Side-chain substitutions in a minibinder against pyridoxal kinase

A site made of loops asks a binder to satisfy exposed backbone groups while covering the nonpolar side chains between them. The site considered here, on pyridoxal kinase from Coriobacteriia, mixes aromatic rings and prolines with asparagines, lysines and a short alanine-glycine stretch.

Target sequence: MKNIQQLLLINDMCGYGKVALSAMLPVLSHMGYRIHNLPTALVSDTLNYPKFYIHDTTEYVRESLAIWEDLGFEFDAISTGFIVTEEEARIISDFCHRRAKTGTKVFVDPIMADNGKLYAGVPESTIGLMRSLVECADCAVPNYTEACLLTETSMESELTSEAARALVDAVRDLGAKSVVITSCKVEGADVIVGFDHTTGEYFTVPINMLPVYFPGTGDTFSSVLLGRVMHGWSLERASADAARVVRELIARNADQEDKSAGMPIEACLDVIDGE

The starting design is a helical minibinder of 74 residues: MSIIEELLEQAKDKDEEEVRELVNEQAEENLEEYEMSGLDPDSEEIKERALNKAAFMLALFHGGYEELYGLQRQ

In silico complex, binder last:
């Protein structure tokens, strides 16, 4: 029929603002993929606004996956992000494990924690649920905090190169074929560290952090990474490009008055075309 | 009734001091992010926004979201 790759994105849907699915869709669509969505929640706007509404989509997730299985829908890759309820997590994990066995690539962003701890209210049981997803992952993309929680590794303010590699290996030991760990500080430098199972290479990507915050930068990073890897890029190259794209989007828009809506991704898609 | 008081009622299977600590710690992080977004961290409106976000984050996983949302609508 066609050679356009089909991607399933499993993440929350933000109505107003560019986070989660709303950030990932324009990026991956621009890269030429056919995008399918499974919203894990409907969120009226970003949580950086003073008011918002969150709608639980657990029943929708359960029913949609059952219908898609009955209809025989197939995907080249699945990307998981934020998952709200334990029931959703179990359903999605079972689905990812089944599809991994039939050759679908699974990218796991195990969203649960940052800055040394779980997000407020996230139950400890979430760690085990995220480990289940990581077990079938072709690529797991935790931040440093998440990597430490997943692997029961003591957190440090900075790592030696040896400790960073050991952390990458500990995530691989959970079952992930490839690993990208973001937000690491290694021997005084902000870096991404990882392992690419297709090349057999460990890698480190230096990061030039900007002192500007937009919600959704992690989702944007994950979408560029996924898109480049599915186009055949090495994980190191894809990670470096994802970091470049995010940094360029932040830099172009650093003076934007209302940052609560996230970055204006649709207006800046040319950043993806440049290398 | 304040958002924290409602959260504590809905989280009665949790230690009250633990819940208050989690909410306050998360609110401090939210406030730091707001400052990096160019918002005034000394503004009472921005402090309240940081606290409300933290309370709703906690309620998302422990129940009581509908009650907190009802307070927001009032």
């Amino acid at each position: 029929m066609k050679n356009i790759q089909q991607l399933l994105l499993i993440n929350d849907m933000c109505g107003y603002g560019k986070v989660a699915l709303s950030a990932m869709l324009p990026v991956l669509s621009h890269m030429g993929y056919r995008i399918h969505n499974l919203p894990t929640a409907l969120v009226s706007d970003t949580l950086n606004y003073p008011k918002f509404y969150i709608h639980d989509t657990t029943e929708y997730v359960r029913e949609s996956l059952a219908i898609w299985e009955d209809l025989g829908f197939e995907f080249d890759a699945i990307s998981t992000g934020f998952i709200v309820t334990e029931e959703e997590a179990r359903i999605i994990s079972d689905f990812c494990h089944r599809r991994a066995k039939t050759g679908t690539k699974v990218f796991v962003d195990p969203i649960m924690a940052d800055n040394g701890k779980l997000y407020a209210g996230v139950p400890e049981s979430t760690i085990g649920l995220m480990r289940s997803l990581v077990e079938c992952a072709d690529c797991a993309v935790p931040n440093y905090t998440e990597a430490c929680l997943l692997t029961e590794t003591s957190m440090e303010s900075e790592l030696t190169s040896e400790a960073a590699r050991a952390l990458v290996d500990a995530v691989r030991d959970l079952g992930a074929k490839s690993v990208v760990i973001t937000s690491c500080k290694v021997e005084g430098a902000d870096v991404i560290v990882g392992f690419d199972h297709t090349t057999g290479e460990y890698f480190t990507v230096p990061i030039n952090m900007l002192p500007v915050y937009f919600p959704g930068t992690g989702d944007t990073f994950s979408s560029v990474l996924l898109g480049r890897v599915m186009h055949g890029w090495s994980l190191e190259r894809a990670s470096a490009d994802a970091a470049r794209v995010v940094r360029e989007l932040i830099a172009r828009n650093a003076d934007q008055e209302d940052k609560s809506a996230g970055m204006p991704i649709e207006a800046c898609l040319d950043v993806i075309d440049g290398e | 009734m304040s958002i924290i008081e409602e959260l504590l009622e809905q989280a009665k299977d949790k230690d009250e001091e633990e819940v208050r600590e989690l909410v306050n710690e998360q609110a401090e992080e939210n406030l730091e992010e707001y400052e990096m977004s160019g918002l005034d961290p000394d503004s009472e409106e921005i402090k309240e926004r940081a606290l409300n976000k933290a309370a709703f984050m906690l309620a998302l996983f422990h129940g009581g979201y509908e009650e907190l949302y009802g307070l927001q609508r009032q």

All structures and effects on binding are computed, and none is measured experimentally. Each mutant is made from the best design so far, called the reference, and is compared with it. Substitutions are always in the binder.

1. The first mutant combines Q26I and S37E in helix 2. Gln26 rests on target Ala120 and hydrogen-bonds to its backbone, while Ser37 bonds to the backbone of target Tyr213 and touches Lys259. With both substitutions, binding is expected to decrease relative to the starting design, which remains the reference. The mutant has no reliable modelled pose. Isoleucine cannot form a side-chain hydrogen bond and glutamate cannot donate one, so either change could be responsible.

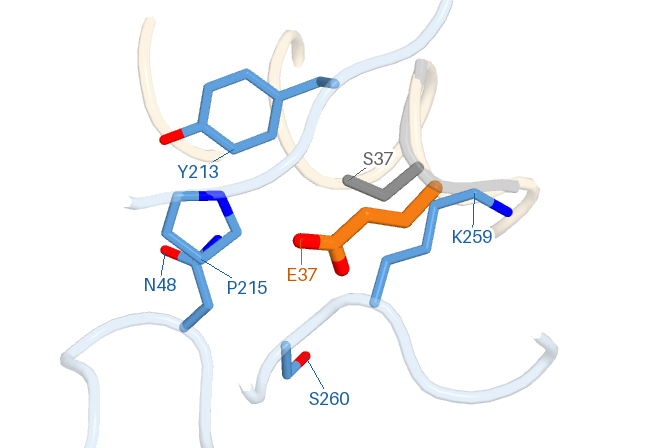
S37E laid onto the reference pose near target Asn48, Tyr213, Pro215, Lys259 and Ser260, with the old side chain gray, the new one orange and target residues blue. Dashes in these pictures mark polar contacts in a single prediction; a bond that most other predictions lack is treated as absent in the text.

2. L22K and E29D also lie in helix 2, where Leu22 grazes target Ala120 and Glu29 forms a salt bridge with target Lys117. The predicted outcome is a decline in binding, and neither is kept. The new contacts are uncertain. Aspartate retains the charge but may be too short to reach Lys117, although its effect cannot be separated from that of the added lysine.

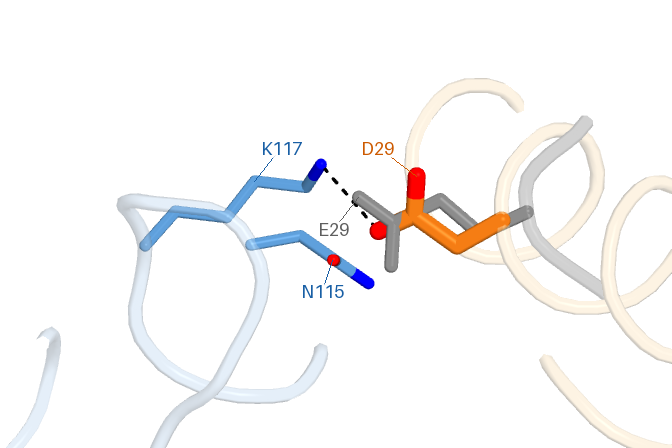
E29D with target Asn115 and Lys117.

3. F56Y and L60Y place tyrosines in helix 3. Phe56 lies against target Phe52, and Leu60 against target Ile54, Phe82 and Val84. The pair is predicted to be affinity-lowering and is dropped. No dependable pose emerges, but these nonpolar surfaces may offer a hydroxyl no partner, and a ring at position 60 may be too bulky.

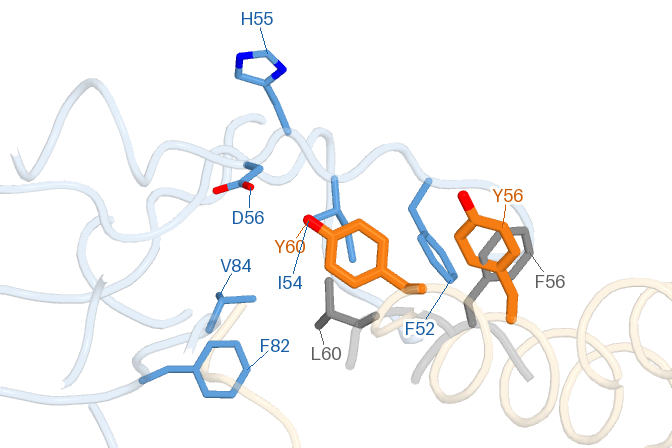
L60Y and F56Y laid onto the reference pose near target Phe52, Ile54, Phe82 and Val84.

4. F56M alone replaces the ring that meets target Phe52 with a flexible thioether chain. In the model, this mutant seems to bind more strongly than the reference, and it takes over that role. Met56 still touches Phe52, while binder Met57 gains contact with target Leu47 and binder Leu60 loses contact with target Phe82. A small resettling of helix 3 may underlie the gain, though the contacts give no clear explanation.

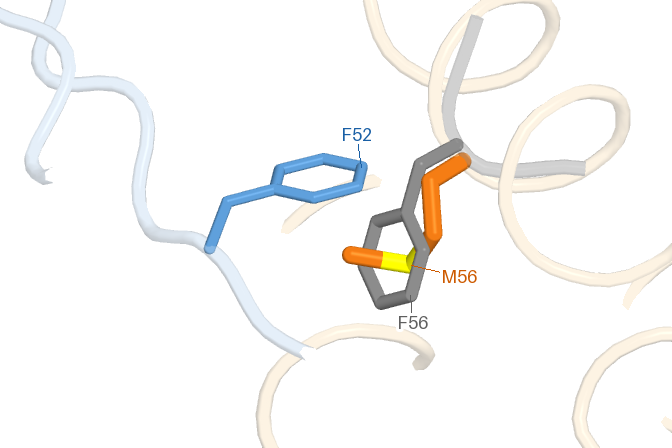
F56M with target Phe52.

5. L58V shortens a helix 3 side chain that sits against target Gly121. It produces much weaker predicted binding, so Leu58 stays. The mutant cannot be placed with confidence. Because glycine has no side chain to extend toward the binder, position 58 probably has to supply the reach itself, and valine may fall short.

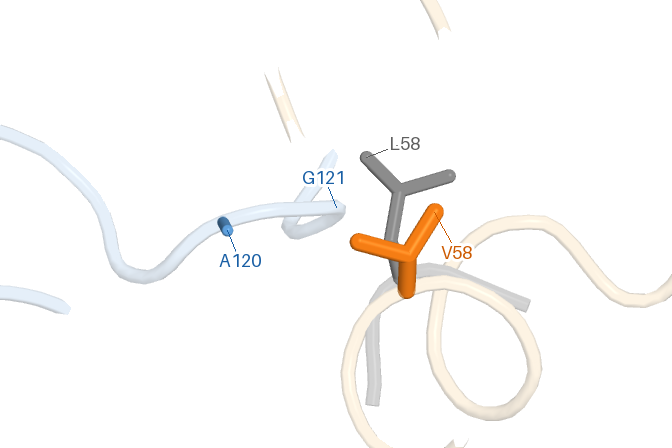
L58V with target Ala120 and Gly121.

6. S37F and R73W introduce large aromatic groups. Ser37 bonds to the backbone of target Tyr213, whereas Arg73, in helix 4, only brushes target Lys51. After these substitutions, the computed affinity is far lower and the reference stands. The bound geometry is unresolved. A rigid ring may fit poorly beside Tyr213, but the tryptophan could also contribute.

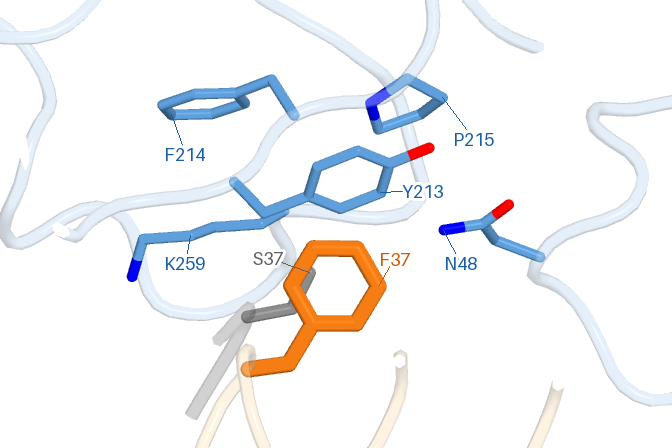
S37F with target Asn48, Tyr213, Phe214, Pro215 and Lys259.

7. Q72K alters helix 4, where Gln72 lies against target Lys51, bonds to it through backbone, and also bonds to the backbone of target Phe52. Once lysine is introduced, binding is expected to decrease sharply, and Gln72 is retained. No trustworthy pose is available. Plausible causes are the loss of the amide and the placing of a positive charge beside Lys51.

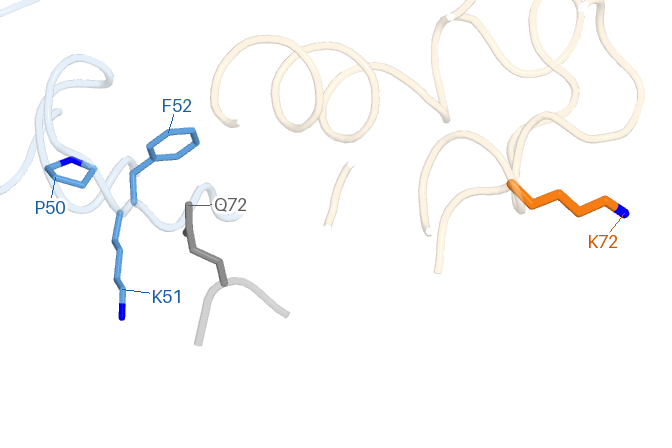
Q72K laid onto the reference pose near target Pro50, Lys51 and Phe52.

8. Y34M removes a helix 2 ring that leans on target Asn48. The modelled result is a decline in binding, leaving the reference unchanged. Where the methionine would sit is unclear. A flat ring bearing a hydroxyl probably suits the asparagine amide better than a flexible nonpolar chain does.

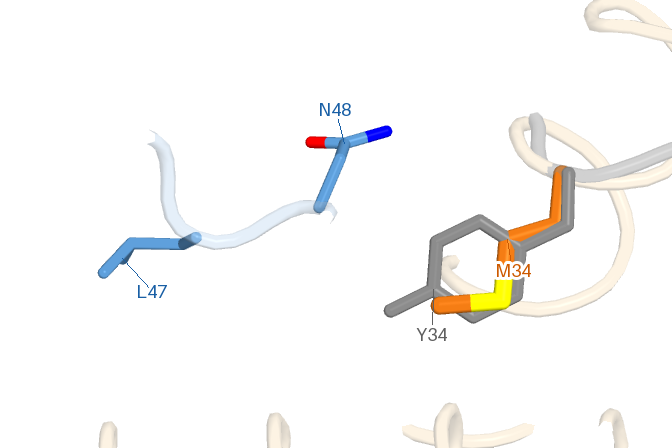
Y34M with target Leu47 and Asn48.

9. E33A trims a helix 2 glutamate that lies along target Tyr213 and hydrogen-bonds to it. The substitution is predicted to be strongly affinity-lowering and is not carried forward. The model settles on no firm pose. A methyl group would presumably give up both the polar bond and much of the surface that covers the tyrosine.

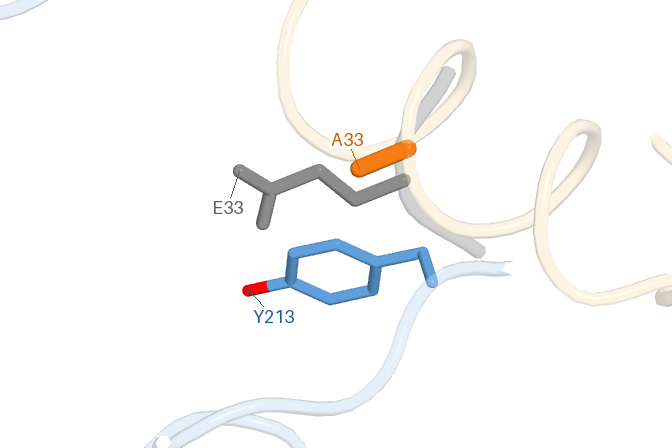
E33A with target Tyr213.

10. L60P and F61Y change neighbors in helix 3. Leu60 touches target Ile54 and Val84, and Phe61 sits among target Phe82, Gly121, Val122 and Pro123. The mutant seems, by computation, to bind far less strongly than the reference and is set aside. Its contacts cannot be assigned. Proline is likely to distort the helix, and the tyrosine hydroxyl may crowd a largely nonpolar recess, but their separate effects are unknown.

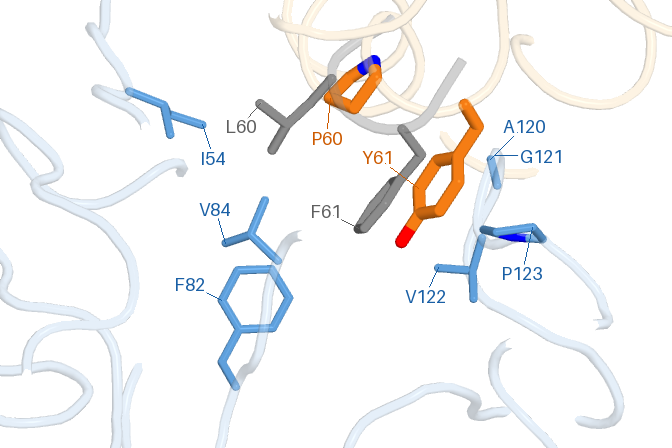
F61Y and L60P laid onto the reference pose near target Ile54, Phe82, Val84 and Ala120 through Pro123.

11. F61L keeps position 61 hydrophobic but removes the ring lodged between target Phe82 and the Gly121 loop. The result is much weaker predicted binding, and Phe61 stays. Although no reliable pose is obtained, this single substitution suggests that hydrophobicity is not enough. The size and flat face of phenylalanine are probably needed to span these loops.

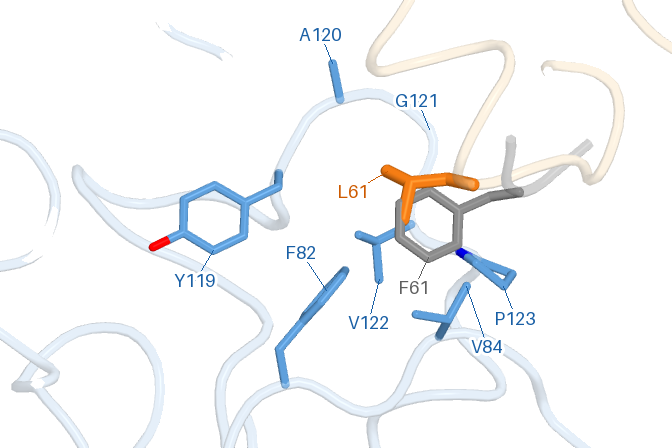
F61L with target Phe82, Val84 and Tyr119 through Pro123.

12. S37T adds a methyl group to the serine beside target Tyr213 and Lys259, and Y69H replaces a helix 4 ring that contacts target Tyr53. After both changes, the modelled affinity is far lower, and neither is retained. The binder's placement is uncertain. Threonine's branch may be awkward in the helix, or the smaller, more polar histidine may cover Tyr53 poorly.

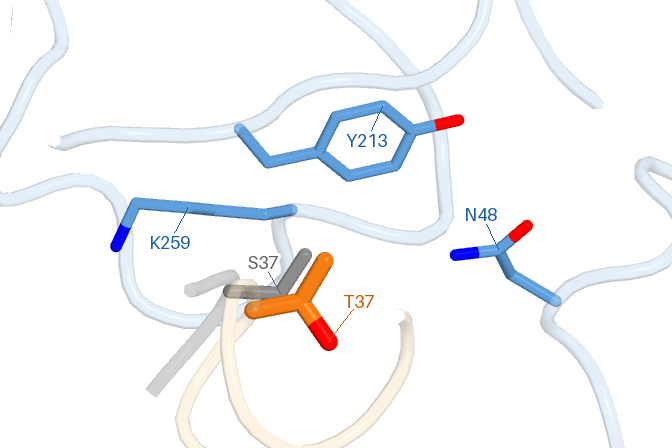
S37T with target Asn48, Tyr213 and Lys259.

13. Q72N preserves the amide of the glutamine that meets target Lys51 and Phe52 but shortens its chain by one methylene. Binding is expected to decrease relative to the reference, which is kept. The new contacts are undetermined. Taken with Q72K, the result suggests that both length and a neutral amide matter at this position in the current reference.

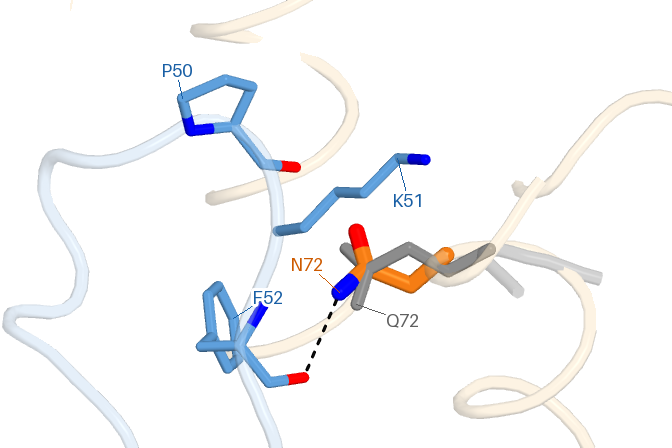
Q72N with target Pro50, Lys51 and Phe52.

14. E16P and S37M lie far apart on helix 2. Glu16 has no persistent target contact, while Ser37 bonds to the backbone of target Tyr213 and touches Lys259. The predicted outcome is an improvement in binding, and this mutant becomes the reference. Met37 gives up the hydrogen bond but contacts target Asn48, Tyr213, Pro215, Lys259 and Ser260. Binder Leu22 also settles against target Ala120, and binder Arg49 against target Tyr49. An unbranched, uncharged chain may fill this space better than glutamate, phenylalanine or threonine, though none is tested alone. Pro16 makes no lasting contact but might stabilize the start of the helix, so the gain belongs to the pair.

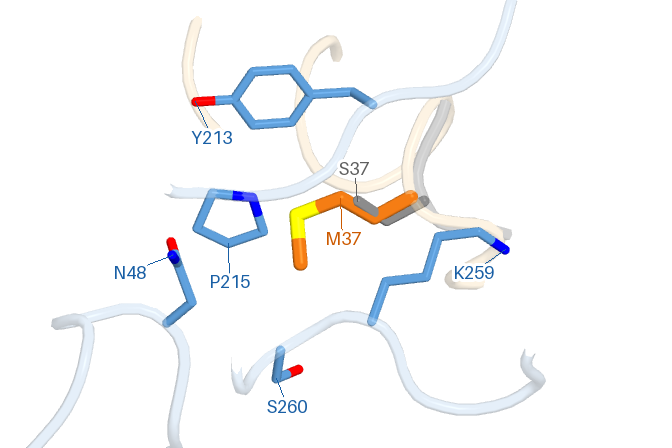
S37M with target Asn48, Tyr213, Pro215, Lys259 and Ser260.

15. L58F enlarges the helix 3 residue that rests on target Gly121. It is predicted to be strongly affinity-enhancing and is carried into the reference. Phe58 covers both Ala120 and Gly121 of the target, and binder Glu29 now touches and hydrogen-bonds to target Asn115. Binder Leu22 and Met37 lose contact with target Ala120 and Asn48, respectively, and binder His62 loses a hydrogen bond to the Gly121 backbone. A broad ring probably lies well on this exposed stretch of main chain, consistent with the predicted order of valine, leucine and phenylalanine from weakest to strongest.

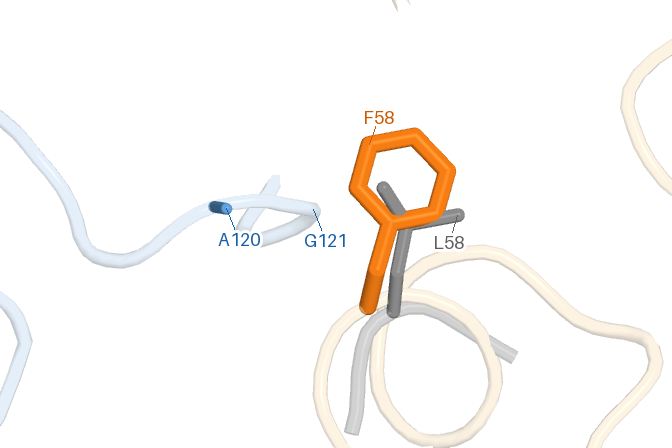
L58F with target Ala120 and Gly121.

16. Q10L changes a helix 1 residue with no stable target contact, and M56F restores phenylalanine where Met56 touches target Phe52. After these substitutions, the computed affinity is higher, and both are kept. Phe56 lies against Phe52, Leu10 remains outside the interface, and binder Gln72 loses its packing against target Lys51 and its bond to the Phe52 backbone. These contacts do not explain the gain. Since methionine is favored in mutant 4, either the intervening substitutions alter the preference at position 56, or Leu10 offsets a cost, perhaps by stabilizing the binder's fold.

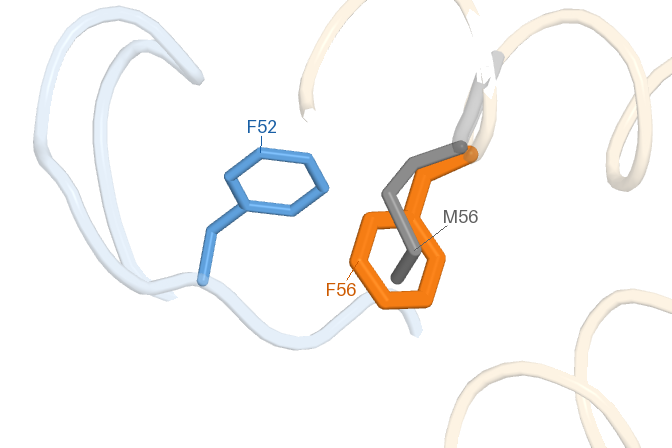
M56F with target Phe52.

Mutant 16 is the best design overall. It differs from the start by Q10L, E16P, S37M and L58F, is predicted to bind far better, and has a confidently modelled interface.

Final sequence: MSIIEELLELAKDKDPEEVRELVNEQAEENLEEYEMMGLDPDSEEIKERALNKAAFMFALFHGGYEELYGLQRQ

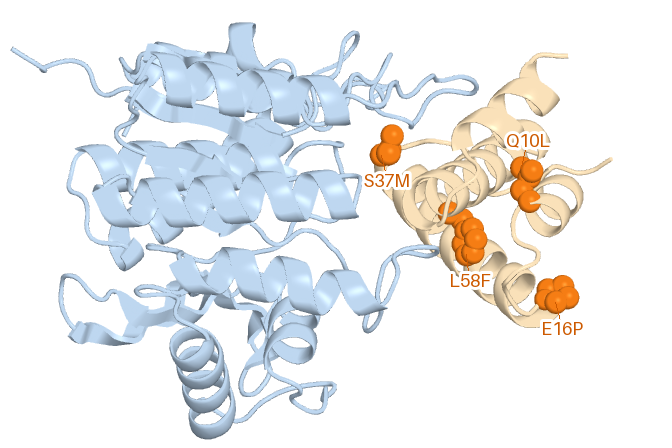
The whole final complex, with the target pale blue, the binder pale orange and the side chains that differ from the start as orange spheres.

The predictions favor a binder that covers the target's loops with well-fitted nonpolar side chains. The clearest preferences are in helix 3, for phenylalanine at position 58 over target Ala120 and Gly121, and at position 61 against target Phe82, Gly121 and Val122. Binder Leu60 covers target Ile54 and Val84, and position 56 accepts phenylalanine or methionine against target Phe52. In helix 2, methionine at position 37, tested only together with Pro16, is favored between target Tyr213, Pro215, Lys259 and Ser260.

Around this core, the predictions favor polar side chains with enough reach: binder Glu33 along target Tyr213, Tyr34 against target Asn48 and, less certainly, Glu29 beside target Asn115 and Lys117. Glutamine is preferred to lysine or asparagine at position 72, although its contacts do not persist in the final model. Binder Gln26, Met36, Arg49, His62 and Tyr65 hydrogen-bond to the target's backbone, but their individual contributions are untested. The substitutions to avoid are those that shrink positions 33, 58 or 61 or remove the ring at 34. On the weaker evidence of paired substitutions, the predictions also disfavor proline at 60, tyrosine at 56, 60 or 61, and acidic, aromatic or branched side chains at 37.